Q: How does a nanobody grip a largely helical surface where leucines and a valine lie among lysines and glutamates? The target is a bacterial polymerase beta nucleotidyltransferase domain-containing protein.

Target: MGLKTFDISLWEKAIEDEYKKREKERLEILQKSVKTLKTYFKGKGVRRVFLAGSILEEGRFYPFSDIDVVVDGPIEGYFKTLSELEELLERSVDLIELEKCKFKDCIEKKGLKII

Starting nanobody: QLQLQESGPGLVKPSETLSLTCTVSGGSVDELYYYWSWIRQPPGKGLEWIGHINAFGLTKYNPSLENRVTISVDTSKNQFSLKLSSVTAADTAVYYCARRSVFYRNGLGFDYRGQGTLVTVSS

The predicted pose of the binder on its target:
Amino acid sequence: MGLKTFDISLWEKAIEDEYKKREKERLEILQKSVKTLKTYFKGKGVRRVFLAGSILEEGRFYPFSDIDVVVDGPIEGYFKTLSELEELLERSVDLIELEKCKFKDCIEKKGLKII
Amino acid sequence: QLQLQESGPGLVKPSETLSLTCTVSGGSVDELYYYWSWIRQPPGKGLEWIGHINAFGLTKYNPSLENRVTISVDTSKNQFSLKLSSVTAADTAVYYCARRSVFYRNGLGFDYRGQGTLVTVSS
């Protein structure tokens, strides 16, 4: 089986199947993240919480992608919060404090506000 | 049995805002795996995608229109809406609401569409 006989349609189908799988996972993880973050940050004194990054973007969320969580307000124990979120979401989290973020305007305009 | 029905004024004056509503029955606008979309067809021309909204309220718009377009969803009424500001005669078209599956890229995956409503922009 040489390179000249490679069936491009089988390759195209594999790419399409992988896309469907990734989009299904992205939306399911997004739904879980919205519910989990609302519950987790309720009553913790934060002003706003956003999801951001590739989880919000069609076709751009991969198995290696982090969940980008942006918090406006005081975080009680940064590393404790990060660890608890990663345990609840069962996935790597990039926990970002909004006041330290250089992309503040982008997050406020394009982020998904949870709280 | 999913049905989509466009409603709104058929005549809009230049510089005003075109406003349409799509009522969904036999399904729900908060279903996870769909984009709720607006498309239009100007007379004698092809279909033009305007934009869409998903169950989370996240929107995406055609770059050529994005400065004038707002799409919104009202889950309590099972509706989604289009507002297109500052209209001109070029915005005269048949407007359709449509559902698209998230599982297909590049605008593929449309499975249901309304009958369409003609909106004329005229003095």

A: It has to cover nonpolar side chains while leaving charged ones with water or a partner. All structures and binding effects here are computed, not measured. Numbering is sequential along each chain, with no antibody scheme. Each variant is compared with its parent, the best design so far.

Q: Rate the binder changes L to Y at position 32 and V to E at 102: helpful, harmful or neutral?

A: Very harmful to predicted binding. In the parent, both residues touch target L27, with L32 also meeting target E28 and Q31. The variant has no reliable placement, so crowding or misplaced charge is only a guess.

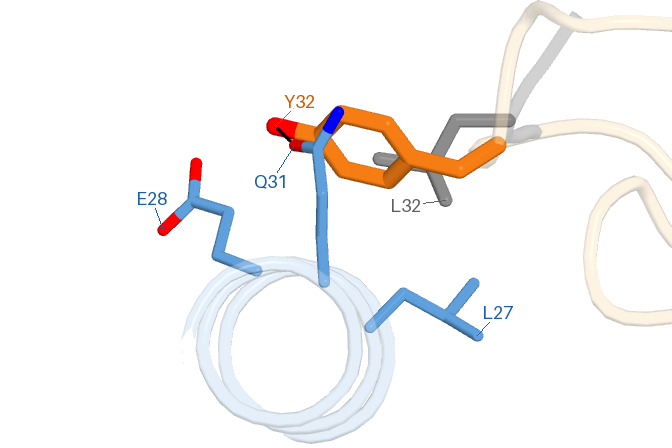
L to Y at 32, old side chain gray and new orange, with target L27, E28 and Q31 in blue. The close-ups each come from a single predicted structure, whose polar contacts are dashed; some don't hold up in repeat predictions, and the text doesn't count them.

Q: Should I prioritize R to D at 100 with R to M at 105?

A: No, predicted binding falls sharply. In CDR3, R100 pairs with target E58 and R105 rests against target Y19; neither replacement keeps a stable contact. Aspartate may repel E58, though neither change is tested alone.

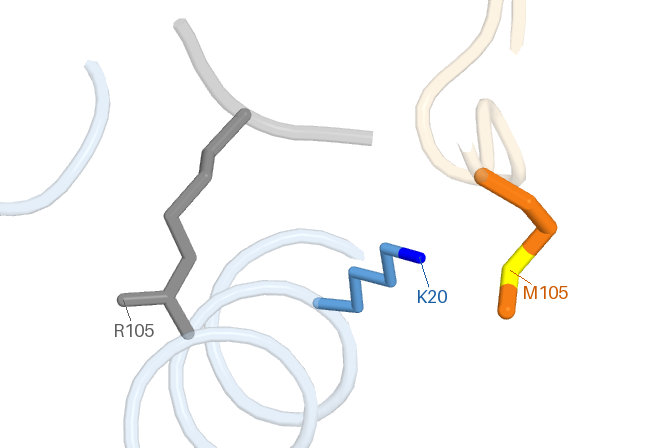
R to M at 105 near target K20, with the old binder laid onto the new pose.

Q: I'm tempted to drop F to E at 103 with Y to R at 104. Would I miss a better binder?

A: No, it is expected to bind about the same. Both rings' contacts with target K20 go, but E103 replaces packing on target K24 with a salt bridge, which may compensate. The parent stays.

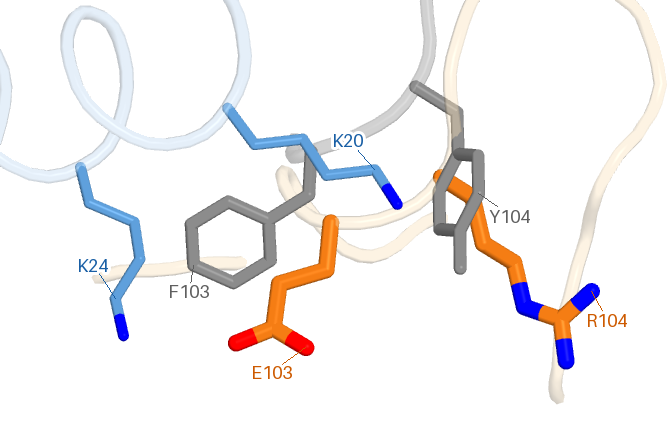
F to E at 103 and Y to R at 104, with target K20 and K24.

Q: Does L to A at 32 with F to R at 103 hold the target more tightly?

A: Seemingly not; its modelled grip loosens greatly, and no dependable pose emerges. Alanine probably covers less of target L27, while arginine would bring positive charge toward target K20 and K24.

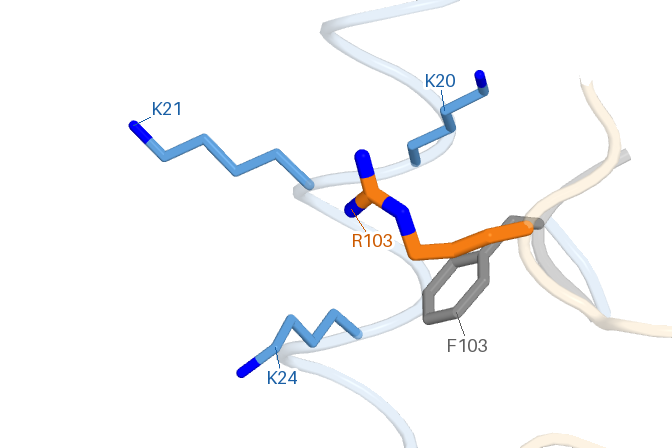
F to R at 103, laid onto the earlier pose, with target K20, K21 and K24.

Q: How would you rate Y to F at 33 with Y to L at 34?

A: It helps predicted binding and becomes the parent. In CDR1, F33 gives up a hydrogen bond to target E28 but extends its packing from target K24 to L27 and E28. Position 34 has no lasting contact either way, though it could contribute indirectly.

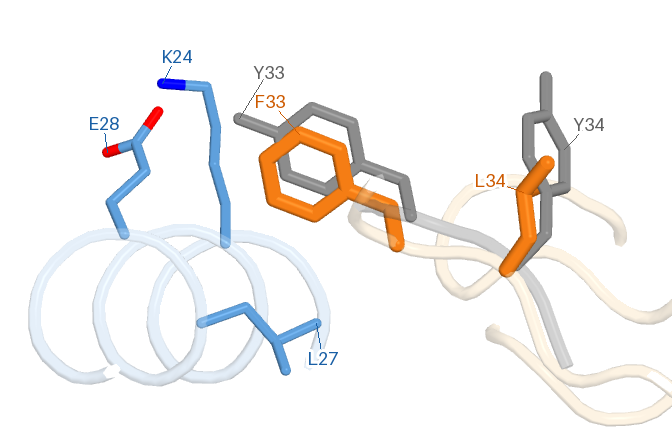
Y to F at 33 and Y to L at 34, with target K24, L27 and E28.

Q: Does F to L at 33 with F to D at 103 deserve priority?

A: No, computed binding drops steeply. The smaller L33 no longer reaches target E28, and D103 loses the ring's contact with target K24. Aspartate may be too short for the salt bridge glutamate makes.

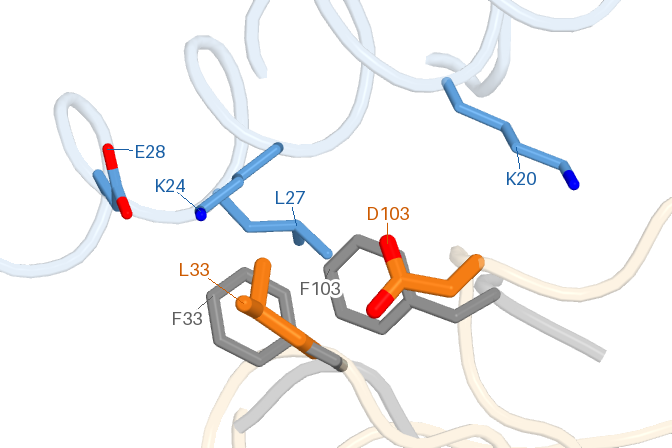
F to L at 33 and F to D at 103, with target K20, K24, L27 and E28.

Q: Would dropping F to Y at 33 with G to P at 107 cost me a better binder?

A: Yes, it is predicted to bind better, and both changes carry forward. Y33 regains its hydrogen bond to target E28. P107 loses glycine's faint touch on target Y19 but may stiffen CDR3. Binder Y35, H52 and K60 gain polar bonds to target E58, replacing R100. Neither change can be credited alone.

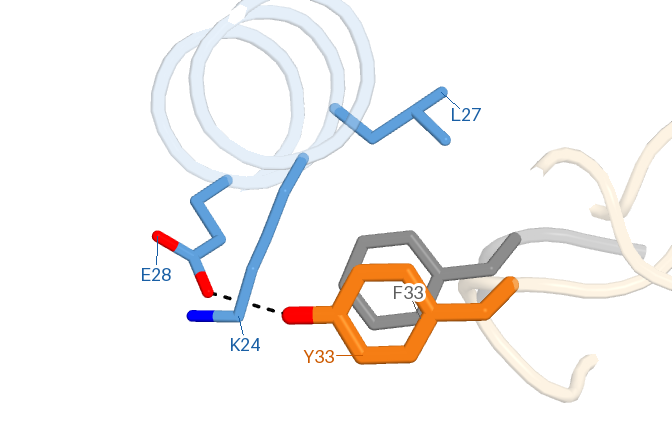
F to Y at 33, with target K24, L27 and E28.

Q: Does L to I at 58 with F to Q at 103 tighten the hold?

A: Seemingly not; the modelled grip loosens. Binder I58 keeps target L56 and adds L112, but Q103 retains only target K20, losing K24. That loss may outweigh the gain, although the bonds to target E58 also rearrange.

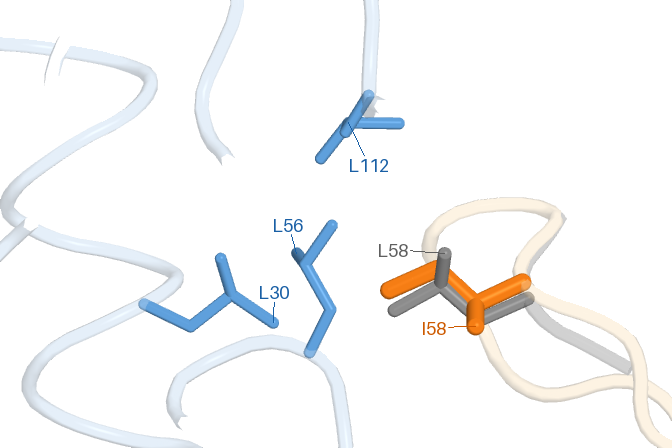
L to I at 58, with target L30, L56 and L112.

Q: Rate Y to L at 33 with F to D at 56: does it help or hurt?

A: It hurts predicted binding badly, leaving no trustworthy pose. The parent's F56, in CDR2, lies against target L30, Q31 and V34, a mostly nonpolar patch where burying a charge is probably costly. Leucine at 33 also cannot hydrogen-bond to target E28.

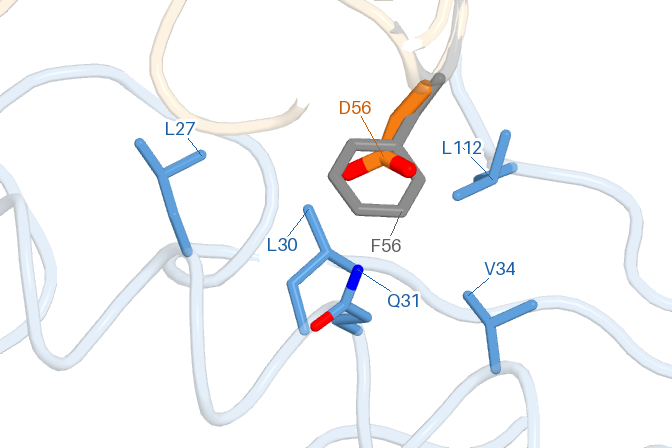
F to D at 56, laid onto the earlier pose, with target L27, L30, Q31, V34 and L112.

Q: Should I prioritize Y to N at 35 with H to R at 52?

A: No, expected binding falls a long way. N35 still hydrogen-bonds to target E58, and R52 turns histidine's hydrogen bond into a salt bridge. Those bonds don't explain the fall; losing tyrosine's packing on E58, or binder K60's bridge to it, might.

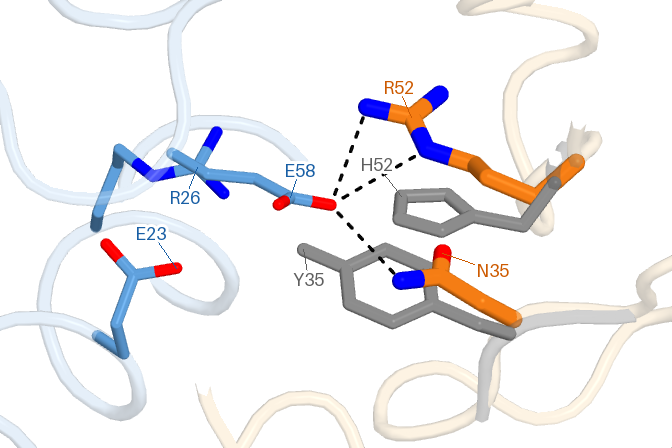
Y to N at 35 and H to R at 52, with target E23, R26 and E58.

Q: If I skip L to H at 32 with F to M at 56, am I missing a better binder?

A: No, predicted binding declines sharply. H32 gains a hydrogen bond to target Q31 but loses E28, and M56 loses target V34. The new bond seems a poor exchange for that packing.

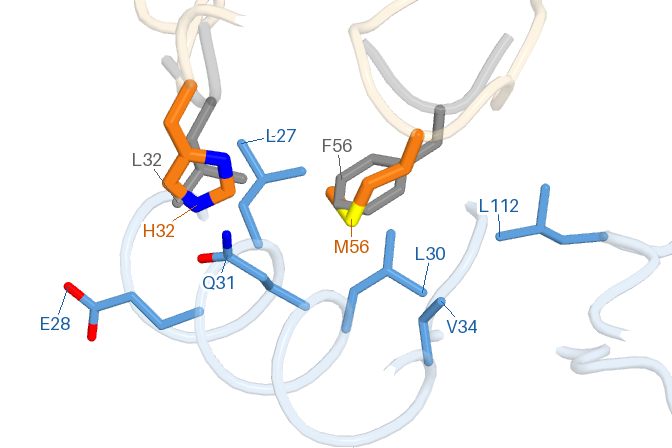
F to M at 56 and L to H at 32, with target L27, E28, L30, Q31, V34 and L112.

Q: Is the grip tighter with F to I at 56 and K to Q at 60?

A: Apparently not; it is predicted to loosen. I56 is nonpolar but misses target V34. Neutral Q60 only grazes target E58, where lysine forms a salt bridge. Either loss could matter.

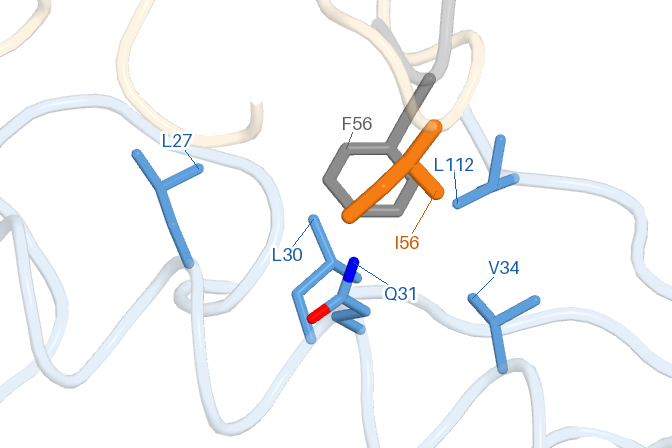
F to I at 56, with target L27, L30, Q31, V34 and L112.

Q: How do you rate Y to F at 33, A to L at 55 and Y to V at 104 together?

A: They help computed binding, and this becomes the parent. F33 keeps its packing on target K24, L27 and E28 without the hydrogen bond. Positions 55 and 104 make no consistent contact before or after, so the contacts leave the gain unexplained.

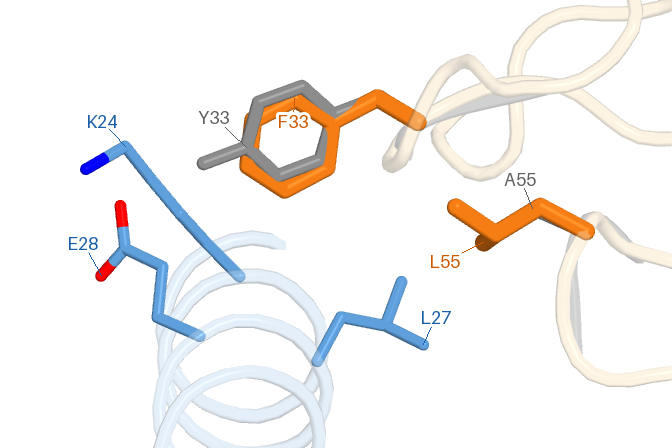
Y to F at 33 and A to L at 55, with target K24, L27 and E28.

Q: Is L to Y at 32 with K to N at 60 one to prioritize?

A: No, predicted binding falls heavily. Y32 hydrogen-bonds to target Q31 but leaves L27 and E28, perhaps because its ring fits poorly there. N60 also forfeits the salt bridge to target E58.

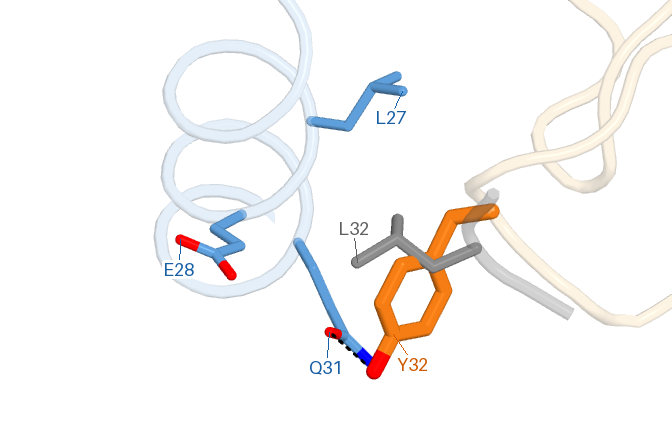
L to Y at 32, with target L27, E28 and Q31.

Q: Would leaving out Y to G at 35 with F to S at 103 mean missing a better binder?

A: No, modelled binding is far weaker, with no convincing placement. The parent's Y35 meets target E58, and its F103 covers target K20 and K24. Such small replacements probably leave both spots bare.

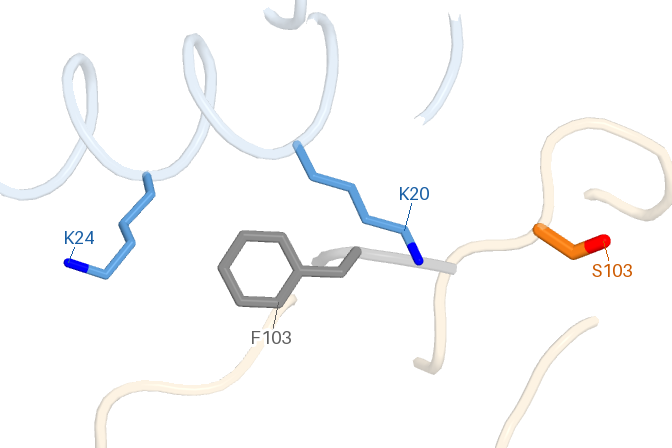
F to S at 103, laid onto the earlier pose, with target K20 and K24.

Q: Does F to Y at 33 with N to L at 54 hold on more tightly?

A: Seemingly not; the computed grip loosens greatly. Y33 restores the hydrogen bond to target E28, but binder Y35 and H52 lose theirs to target E58. Since earlier parents tolerate Y33, suspicion falls on position 54, although both residues there only brush target L27.

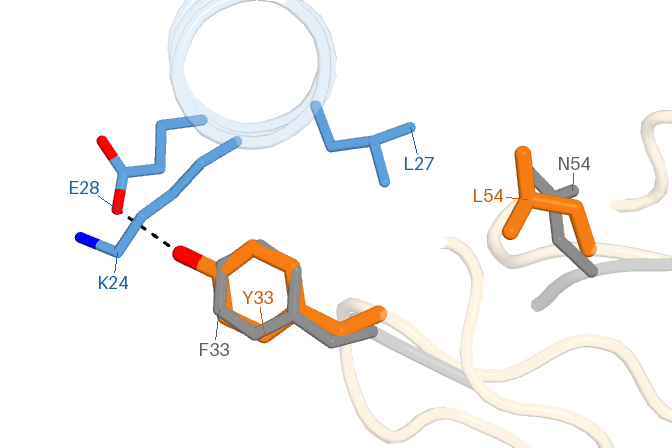
F to Y at 33 and N to L at 54, with target K24, L27 and E28.

Q: Rate F to Y at both 56 and 103: helpful, harmful or neutral?

A: Neutral in the predictions, so the parent stays. Y56 keeps target L30, V34 and L112 while losing Q31, and Y103 keeps target K20 and K24. Retaining the rings seems to preserve most of the fit.

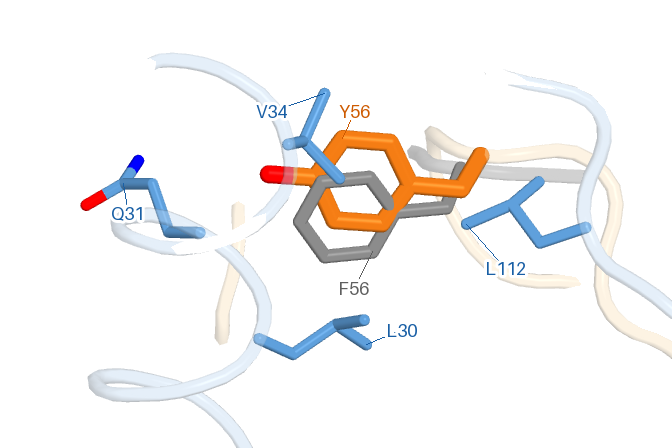
F to Y at 56, with target L30, Q31, V34 and L112.

Q: Should I prioritize F to L at 56 with F to M at 103?

A: No, predicted binding falls. M103 still meets target K20 and K24, but binder L56 loses target V34 and L112, suggesting that leucine cannot span this patch as a ring does.

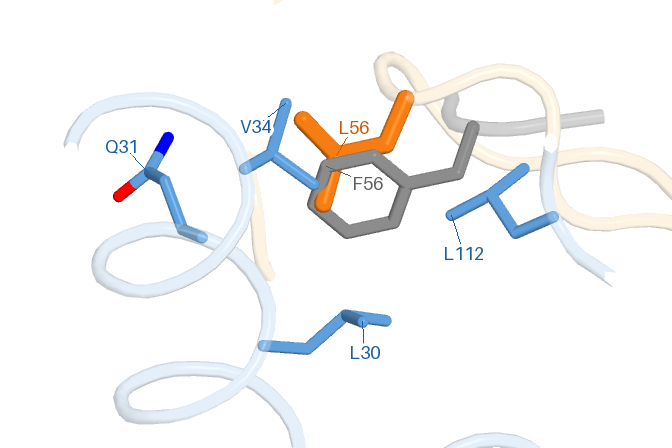
F to L at 56, with target L30, Q31, V34 and L112.

Q: Which design comes out best overall?

A: The one carrying F33, L34, L55, V104 and P107, predicted to bind far better than the start: QLQLQESGPGLVKPSETLSLTCTVSGGSVDELFLYWSWIRQPPGKGLEWIGHINLFGLTKYNPSLENRVTISVDTSKNQFSLKLSSVTAADTAVYYCARRSVFVRNPLGFDYRGQGTLVTVSS

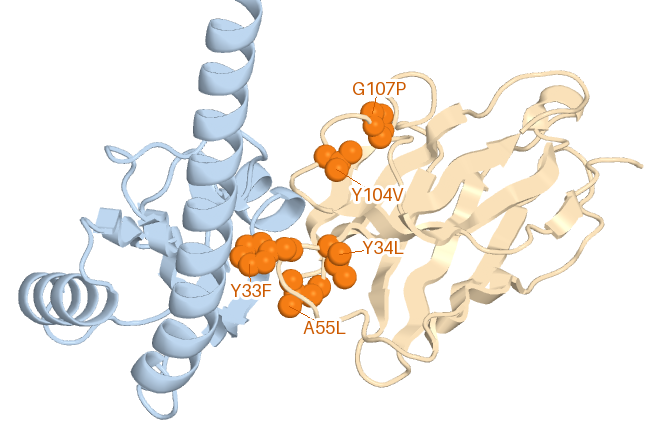
The final complex, target pale blue and binder pale orange, with side chains that differ from the start as orange spheres.

Q: What does this target want from a binder?

A: The predictions favor leucine at 32 and an aromatic ring at 33 against the target helix around L27 and E28. They favor phenylalanine or tyrosine at 56 across target L30, V34 and L112, with binder L58 beside target L56. Binder Y35, H52 and K60 supply hydrogen bonds and a positive charge to target E58. At 103, a ring suits target K20 and K24, probably through their hydrocarbon stems, though glutamate is tolerated alongside R104.

Because the changes come in groups, individual preferences are inferences. With that caution, the predictions favor keeping N54 and R100, and avoiding alanine or rings at 32, nonaromatic residues at 33 and 56, and changes that strip partners from target E58.